# Design review of a minibinder against a RimI-like acetylase

The target, a ribosomal protein S18 acetylase RimI-like enzyme from Paludibacterium: MPTPVIVRPASEHDWPVLELIFQLSRQAAFHWQSSADFIQGQLRAQSEGECIWVAEENDGRIVGFVSVWPANDFIHHLYTAPDRQGLGIGPALLRALPDWGQRRYTLKCLALNLPARRFYDRQGFQALELGDGEDGPYWLLAHPA

The starting binder, 63 residues long: MTDEEELAAFLREDLGLNESGAAQLIAIFKRRGIEPRDVLEALERELDEIDELDDDYDFAQTT

Predicted starting complex, target first:
């Protein structure tokens, strides 16, 4: 593992940095959306009832997170800090999920988000269907059990 | 070739969608009032960005 992160459950102290990663990563990746679609504090409101893990570097910096609806193993959010892209943090977060590779996880990936779709394809996700959600068309993807 | 036909070809040839998937996606954008030209430009920007990204780009969908 060349990326020196550990993955752990989120704690209350993490929320300010999770909100920042959420906003900055969406602004960097979703430039086709207007900035009016990004609302501060939105992540915490969207995450009630979800399980969250964070990726932490050796110096204590939080550089990514993953959130899951535990009732149906739905990955709601997966983000890395914009300055930490391409360092294996996304794969580390996924591999830390309970029973990864032995439990079916699903997610929605916006159809215009080609970089994310390439990432999920490389991790072994497969498209189940195309939908039309609040933020536009998306692929429902599944990682086989 | 119309912009819609160009978009359909792009979806099939550059992104690898089958005819049904491409048609469904185009129908969604039309229902939302988004012009095929605008979709093409967005997708071309995303492809250019992929060529400059490391293999580990990791980004989930928004809500």
């Amino acid at each position: 593992m060349p990326t020196p992160v550990i993955v752990r459950p989120a704690s209350e102290h993490d929320w300010p940095v999770l909100e920042l990663i959420f906003q900055l990563s969406r602004q960097a990746a979703f430039h086709w959306q207007s900035s009016a679609d990004f609302i501060q504090g939105q992540l915490r409101a969207q995450s009630e009832g979800e399980c969250i893990w964070v990726a932490e570097e050796n110096d204590g910096r939080i550089v990514g997170f993953v959130s899951v609806w535990p009732a149906n193993d739905f990955i709601h959010h997966l983000y890395t800090a914009p300055d930490r892209q391409g360092l294996g943090i996304g794969p580390a977060l996924l591999r830390a999920l309970p029973d990864w590779g032995q439990r079916r996880y699903t997610l929605k990936c916006l159809a215009l988000n080609l970089p994310a779709r390439r990432f999920y394809d490389r991790q072994g996700f497969q498209a189940l269907e195309l939908g039309d959600g609040e933020d536009g068309p998306y692929w429902l993807l599944a990682h086989p059990a | 070739m119309t912009d819609e036909e160009e978009l359909a070809a792009f979806l099939r040839e550059d992104l690898g969608l089958n005819e049904s998937g491409a048609a469904q996606l185009i129908a969604i954008f039309k229902r939302r009032g988004i012009e095929p030209r605008d979709v093409l430009e967005a997708l071309e920007r995303e492809l250019d960005e992929i060529d400059e990204l490391d293999d580990d780009y990791d980004f989930a969908q928004t809500t």

The site combined nonpolar surface, around target Leu112, Leu114, Leu130 and Pro137, with charges at Asp132, Arg118 and Arg122. The binder's first and third helices met Leu114, its second helix lay along the stretch from Leu130 to Pro137, and its tail ran past Arg122 toward Leu78. All structures and outcomes here were predicted by computer, and none was measured in an experiment.

## L15K, L25F and R45Y

Binder Leu15 rested on target Leu114, Leu25 lay against target Ala111, Leu130 and Pro137, and Arg45 grazed target His31. The bottom line on these three mutations was far poorer predicted binding. The mutant could not be placed reliably. Charge at position 15 or bulk at 25 may have disturbed nonpolar packing, but no single cause was isolated.

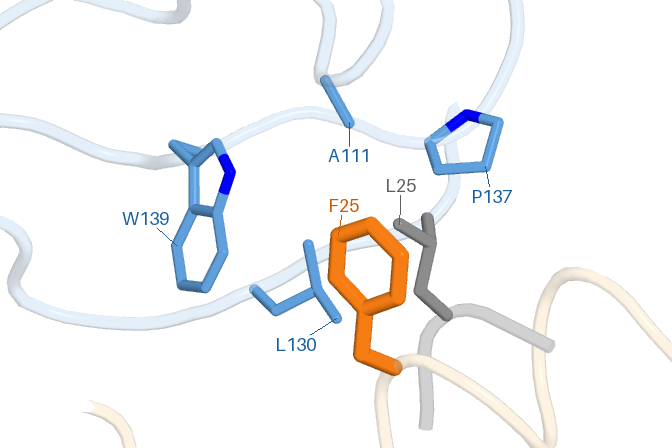
L25F beside target Ala111, Leu130, Pro137 and Trp139, with the old side chain gray, the new one orange and target residues blue. Throughout, dashed lines are the polar contacts of just the one model drawn; only those that persist from model to model count as bonds in the text.

## F29M, R31N and D56T

Binder Phe29 covered target Leu112 and Pro137, Arg31 formed a salt bridge with target Asp132, and Asp56 brushed target Gly86. The sequence containing these mutations was predicted to bind far more loosely than the starting design. No dependable pose emerged. Losing an aromatic ring and a charge pair together was a plausible cause, though the effects could not be separated.

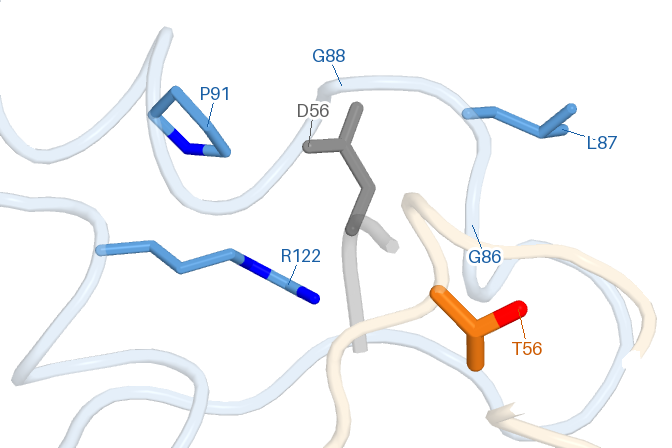
D56T near target Gly86, Leu87, Gly88 and Arg122.

## R32Y

Binder Arg32 paired with target Asp132 and hydrogen-bonded to the backbone of Gly133. Carrying R32Y, the binder formed a much weaker modelled interaction than the starting design. Its position on the target became uncertain, probably because a neutral, rigid ring cannot replace a flexible cation beside an acidic loop.

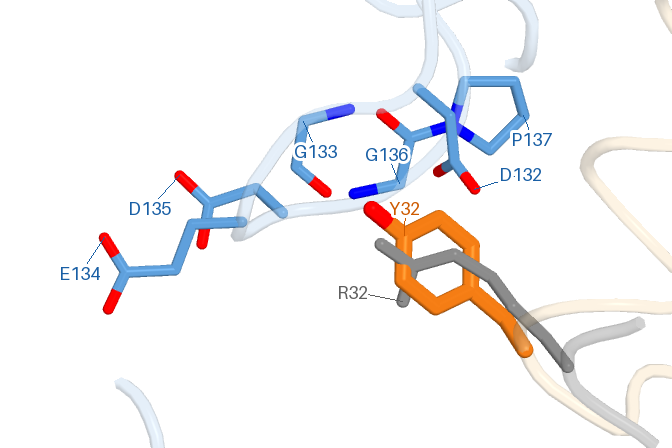
R32Y laid onto the earlier design's pose, with target Asp132 through Pro137.

## I28L

Binder Ile28, on the second helix, sat against target Leu130, Asp132 and Pro137. The verdict on I28L was improved predicted binding, making this the best design so far. Leu28 kept the same partners, while binder Asp55 gained a hydrogen bond from its backbone to target Arg122. The local contacts did not explain the gain, although leucine generally suits a helix better than isoleucine.

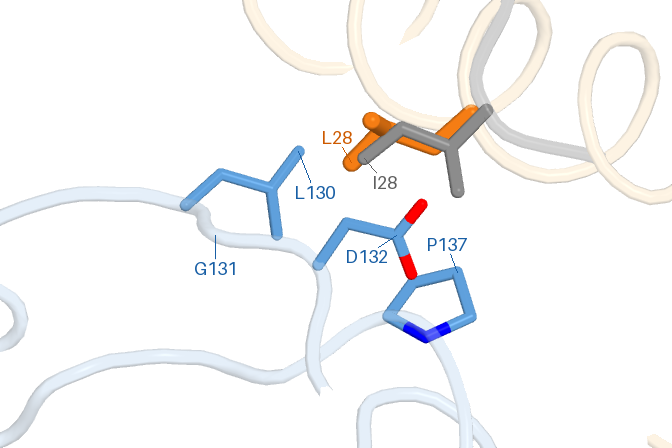
I28L against target Leu130, Gly131, Asp132 and Pro137.

## L28F, I50R and Q61L

Besides the new Leu28, this mutant replaced binder Ile50, which contacted target Leu114, Pro115 and Arg118, and binder Gln61, which hydrogen-bonded with target His76, Leu78 and Tyr120. The sequence was computed to bind much more loosely than the best design so far. With no trustworthy pose, the cause remained open. One suspect was Arg50, which put a positive charge at a position facing target Arg118.

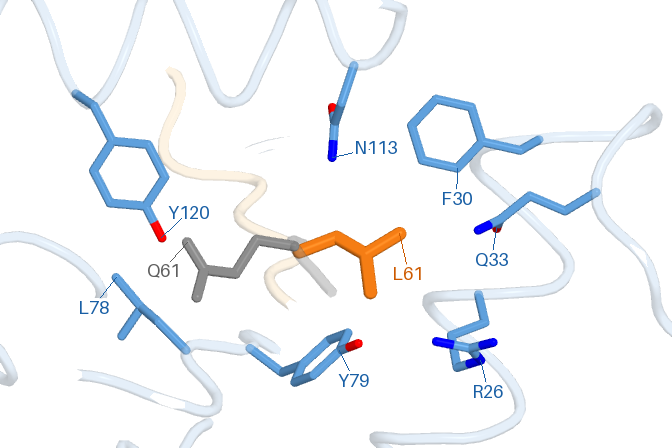
Q61L among target Phe30, Leu78, Tyr79 and Tyr120.

## L15T

Binder Leu15, on the first helix, had target Leu114 as its only partner. With L15T, the predicted interaction was far weaker than that of the best design so far. No clear binding arrangement remained. Threonine is shorter, more polar and less favorable in helices, so it probably covered the target leucine poorly.

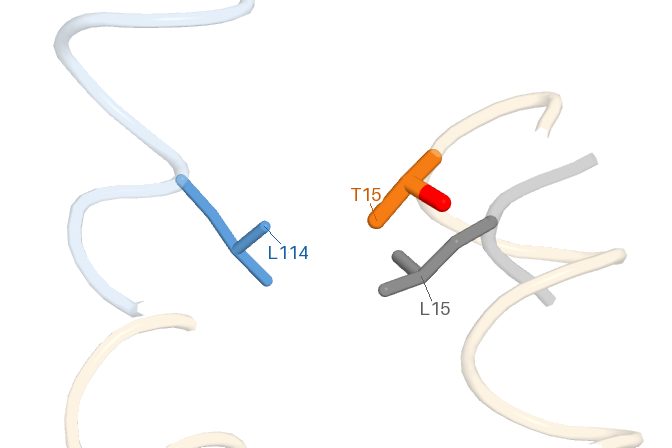
L15T next to target Leu114.

## E46A

Binder Glu46, on the third helix, lay against target Leu114 and Pro115. The upshot of E46A was essentially unaffected predicted binding, and it was not kept. Ala46 retained the Leu114 contact, and binder Ala42 now reached target Leu112. The glutamate's charge apparently added little on this nonpolar surface.

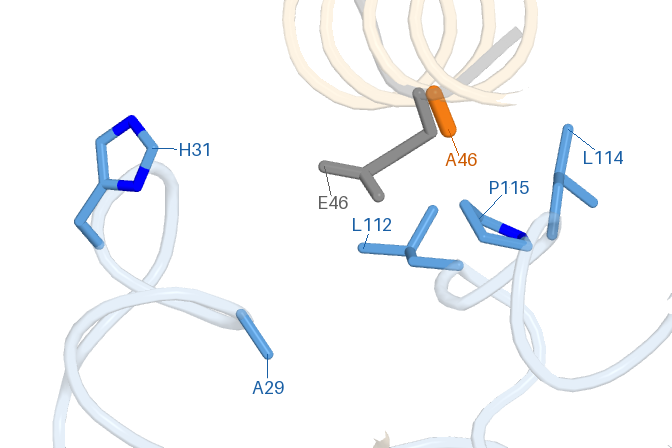
E46A near target His31, Leu112, Leu114 and Pro115.

## E46V

The same Glu46, beside target Leu114 and Pro115, next became valine. The sequence containing E46V was predicted to bind far more loosely, and it had no convincing placement. Since alanine had been tolerated, loss of charge was an unlikely cause. Valine branches close to the backbone and may have crowded the interface or strained the helix.

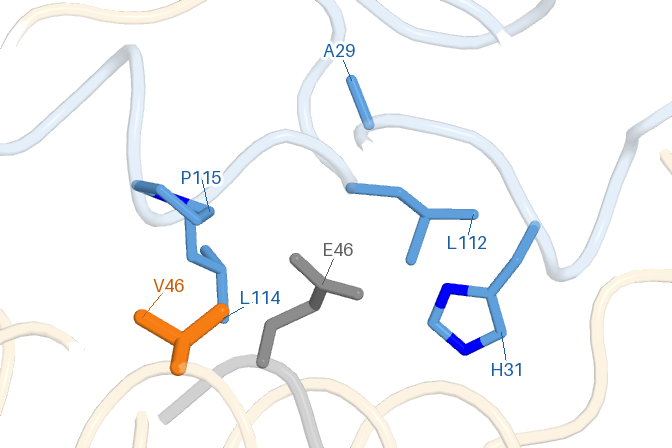
E46V near target His31, Leu112, Leu114 and Pro115.

## R32Y on the I28L background

In the design carrying I28L, binder Arg32 bridged to target Asp132, hydrogen-bonded to the backbones of Gly133 and Glu134, and leaned on Gly136 and Pro137. Carrying R32Y, this binder formed a far weaker computed interaction than the best design so far. The pose was again unresolved, supporting the inference that this loop favored a positive partner.

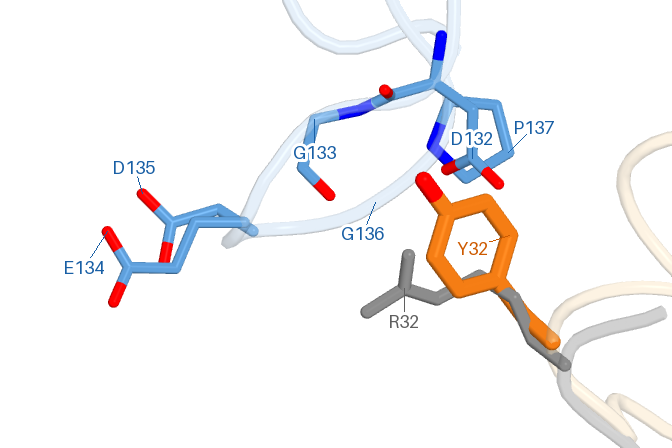
R32Y overlaid on the earlier design's pose, beside target Asp132 through Pro137.

## E46G

This mutation removed the side chain of binder Glu46, which still met target Leu114 and Pro115. The bottom line on E46G was improved predicted binding, and it joined I28L in the best design so far. Gly46 only skimmed target His31, Leu114 and Pro115, so added contacts did not account for the result. With alanine neutral and valine harmful, the series suggested that room near the backbone mattered here, enough to offset glycine's usual cost in a helix.

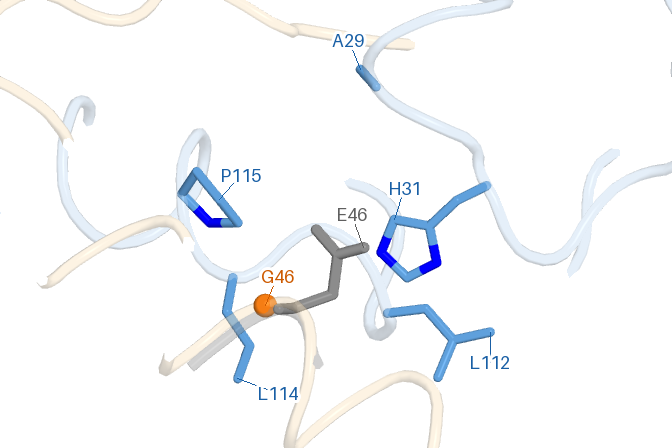
E46G near target His31, Leu112, Leu114 and Pro115.

## R32K

Binder Arg32 now held a salt bridge to target Asp132, a hydrogen bond to the Gly133 backbone and a contact with Gly136. The sequence containing R32K was predicted to bind about as tightly, and arginine stayed. Lys32 reproduced all three interactions, although binder Asp58 stopped packing against target Gly90. Set beside tyrosine, lysine suggested that a long, positive side chain was the important feature.

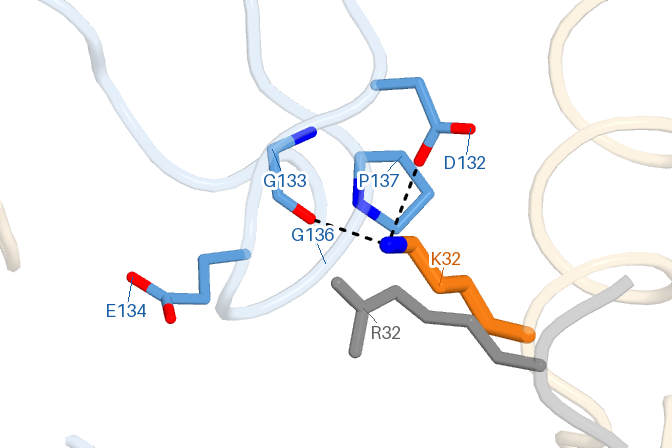
R32K with target Asp132, Gly133 and Gly136.

## L25W

Binder Leu25, on the second helix, nestled against target Ala111 and Leu130. Carrying L25W, the binder had a much weaker modelled interaction than the best design so far. Trp25 kept both partners and reached target Trp139, while binder Leu17 lost its contact with that residue. Other contacts shifted, with gains at binder Glu49 and Ala60. The large indole may have displaced Leu17 and spoiled a fit that the extra contacts could not repair.

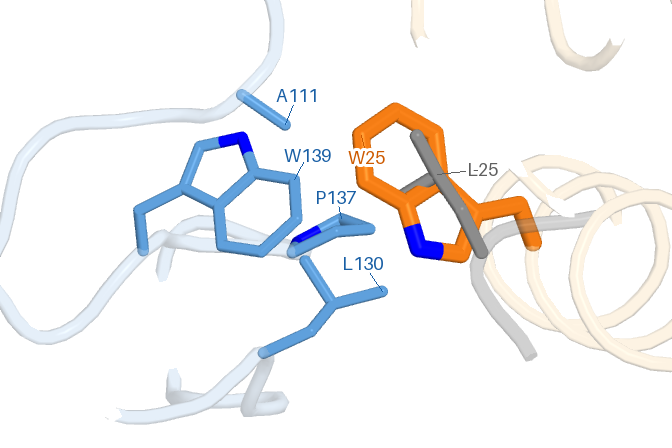
L25W against target Ala111, Leu130, Pro137 and Trp139.

## Q61T

By this stage binder Gln61, in the tail, made only glancing contact with target Phe30, His76, Tyr79 and Lys108. The verdict on Q61T was little change in predicted binding, and it was set aside. Thr61 packed against target Tyr120 and hydrogen-bonded through its backbone to Tyr79. These contacts brought no evident benefit, perhaps because the tail could adopt several comparable arrangements.

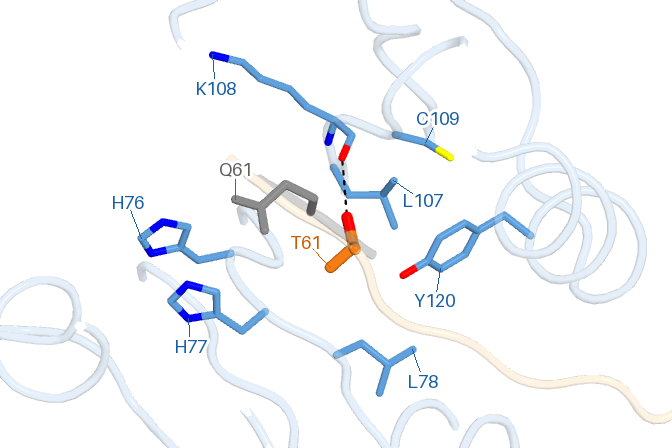
Q61T among target His76, Leu78, Lys108 and Tyr120.

## F59R

Binder Phe59, also in the tail, touched target Ala29, Gln85 and Ala116. The sequence containing F59R bound with roughly unchanged tightness in the prediction, so the best design so far stood. Arg59 merely brushed target Ala29, Leu78 and Ala116, implying that the ring's packing had contributed little.

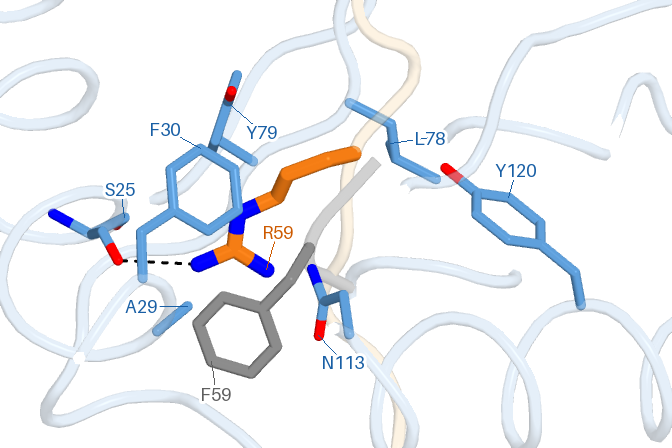
F59R near target Ala29, Phe30, Leu78 and Tyr120.

## L15Y, A42I and F59R

Binder Leu15 contacted target Leu114, Ala42 met target Leu112, and Phe59 lay on target Ala29, Gln85 and Ala116. Carrying all three mutations, the binder formed a stronger predicted interaction and became the best design so far.

Tyr15 kept the Leu114 contact and added hydrogen bonds to target Trp139 and the Ala111 backbone. Ile42 spanned target Trp32 and Leu112, while Arg59 rested on target Ala29. Elsewhere, binder Phe10 reached target Leu114 and the Asp14 backbone bonded to target Arg118, while binder Gln24 and Leu43 let go of target Leu130 and Leu114, respectively. Because F59R alone had been neutral, the tyrosine's hydrogen bonds, the isoleucine's larger nonpolar surface or both were the likelier sources of the gain.

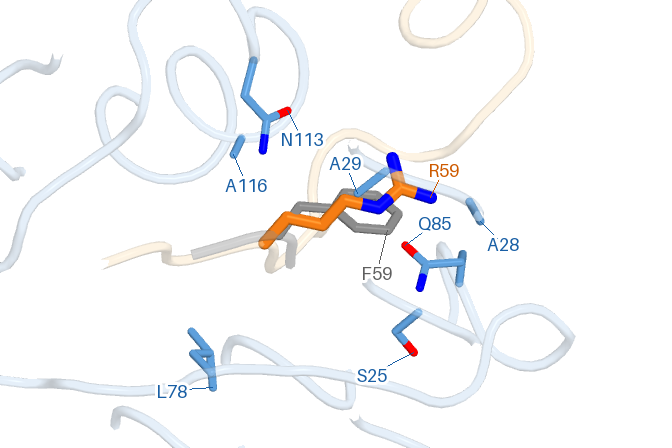
F59R beside target Ala29, Leu78, Gln85 and Ala116.

## Y15F, D54G and R59F

Binder Tyr15 engaged target Ala111, Leu114 and Trp139, Asp54 grazed target Arg122, and Arg59 touched target Ala29. The net result of these mutations was poorer predicted binding, and they were dropped. Phe15 still covered Leu114 but made neither hydrogen bond, and binder Asp14 lost its bond to target Arg118. Gly54 had no lasting contact, Phe59 met target Gln85 and Ala116, and the tail gained hydrogen bonds to target Gly86 and His76. The missing tyrosine hydroxyl was the most direct explanation, though it was not tested alone.

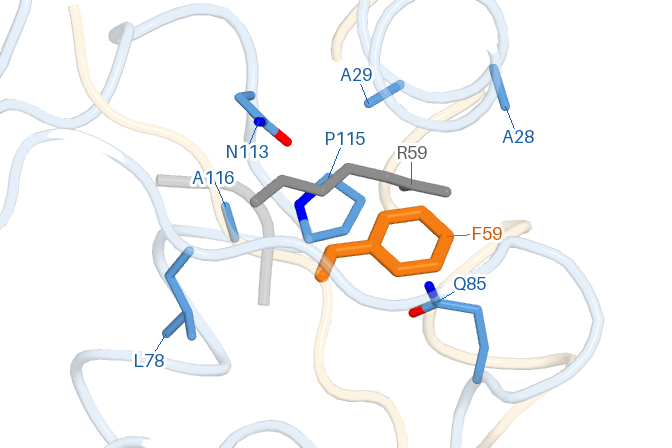
R59F beside target Ala29, Leu78, Gln85 and Ala116.

## D55A

Binder Asp55 formed a salt bridge with target Arg122. The sequence containing D55A was expected to bind about as tightly as the best design so far, and it was not adopted. Ala55 scarcely reached Arg122. The bridge was probably worth little, as is common for charge pairs that compete with water.

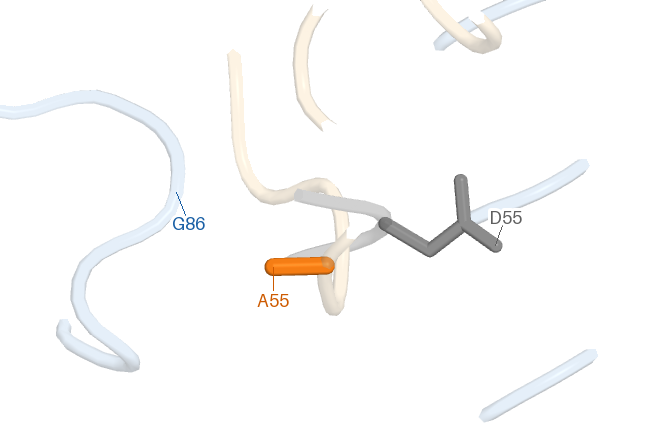
D55A near target Gly86, with the old binder laid onto the new pose.

## The design with L15Y, I28L, A42I, E46G and F59R

The best design overall carried these five mutations: MTDEEELAAFLREDYGLNESGAAQLIALFKRRGIEPRDVLEILERGLDEIDELDDDYDRAQTT

It was predicted to bind far better than the starting design, with a confidently modelled interface.

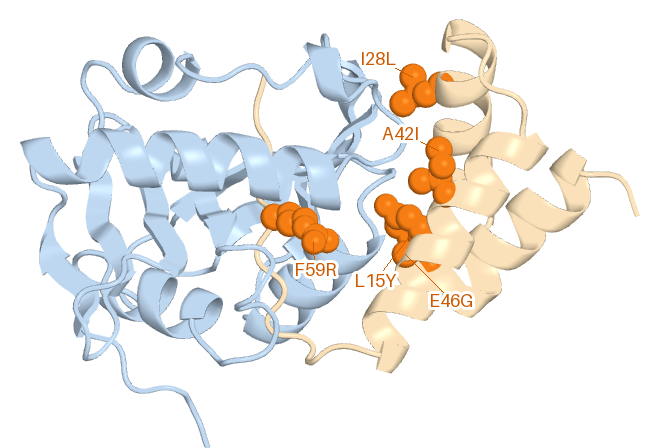
The whole final complex, with the target pale blue, the binder pale orange and side chains that differ from the start as orange spheres.

## What the predictions favored

The predictions favored a close nonpolar fit from the binder's helices. Leu25, Leu28 and Phe29 covered target Ala111, Leu112, Leu130 and Pro137, while binder Phe10, Ile42, Leu43, Leu47 and Ile50 gathered around target Leu112 and Leu114. Two polar anchors accompanied this packing. Binder position 32 suited arginine or lysine, facing target Asp132. Position 15 appeared best served by tyrosine, which could cover Leu114 and hydrogen-bond to Ala111 and Trp139, though that evidence came from combined mutations. Position 46 did best with glycine.

The mutations to avoid, on these predictions, were threonine at binder position 15, tryptophan at 25, tyrosine at 32 and valine at 46. Single changes at tail positions 55, 59 and 61 made little difference, so the target's clearest preferences lay in the size, shape and charge of side chains on the helices.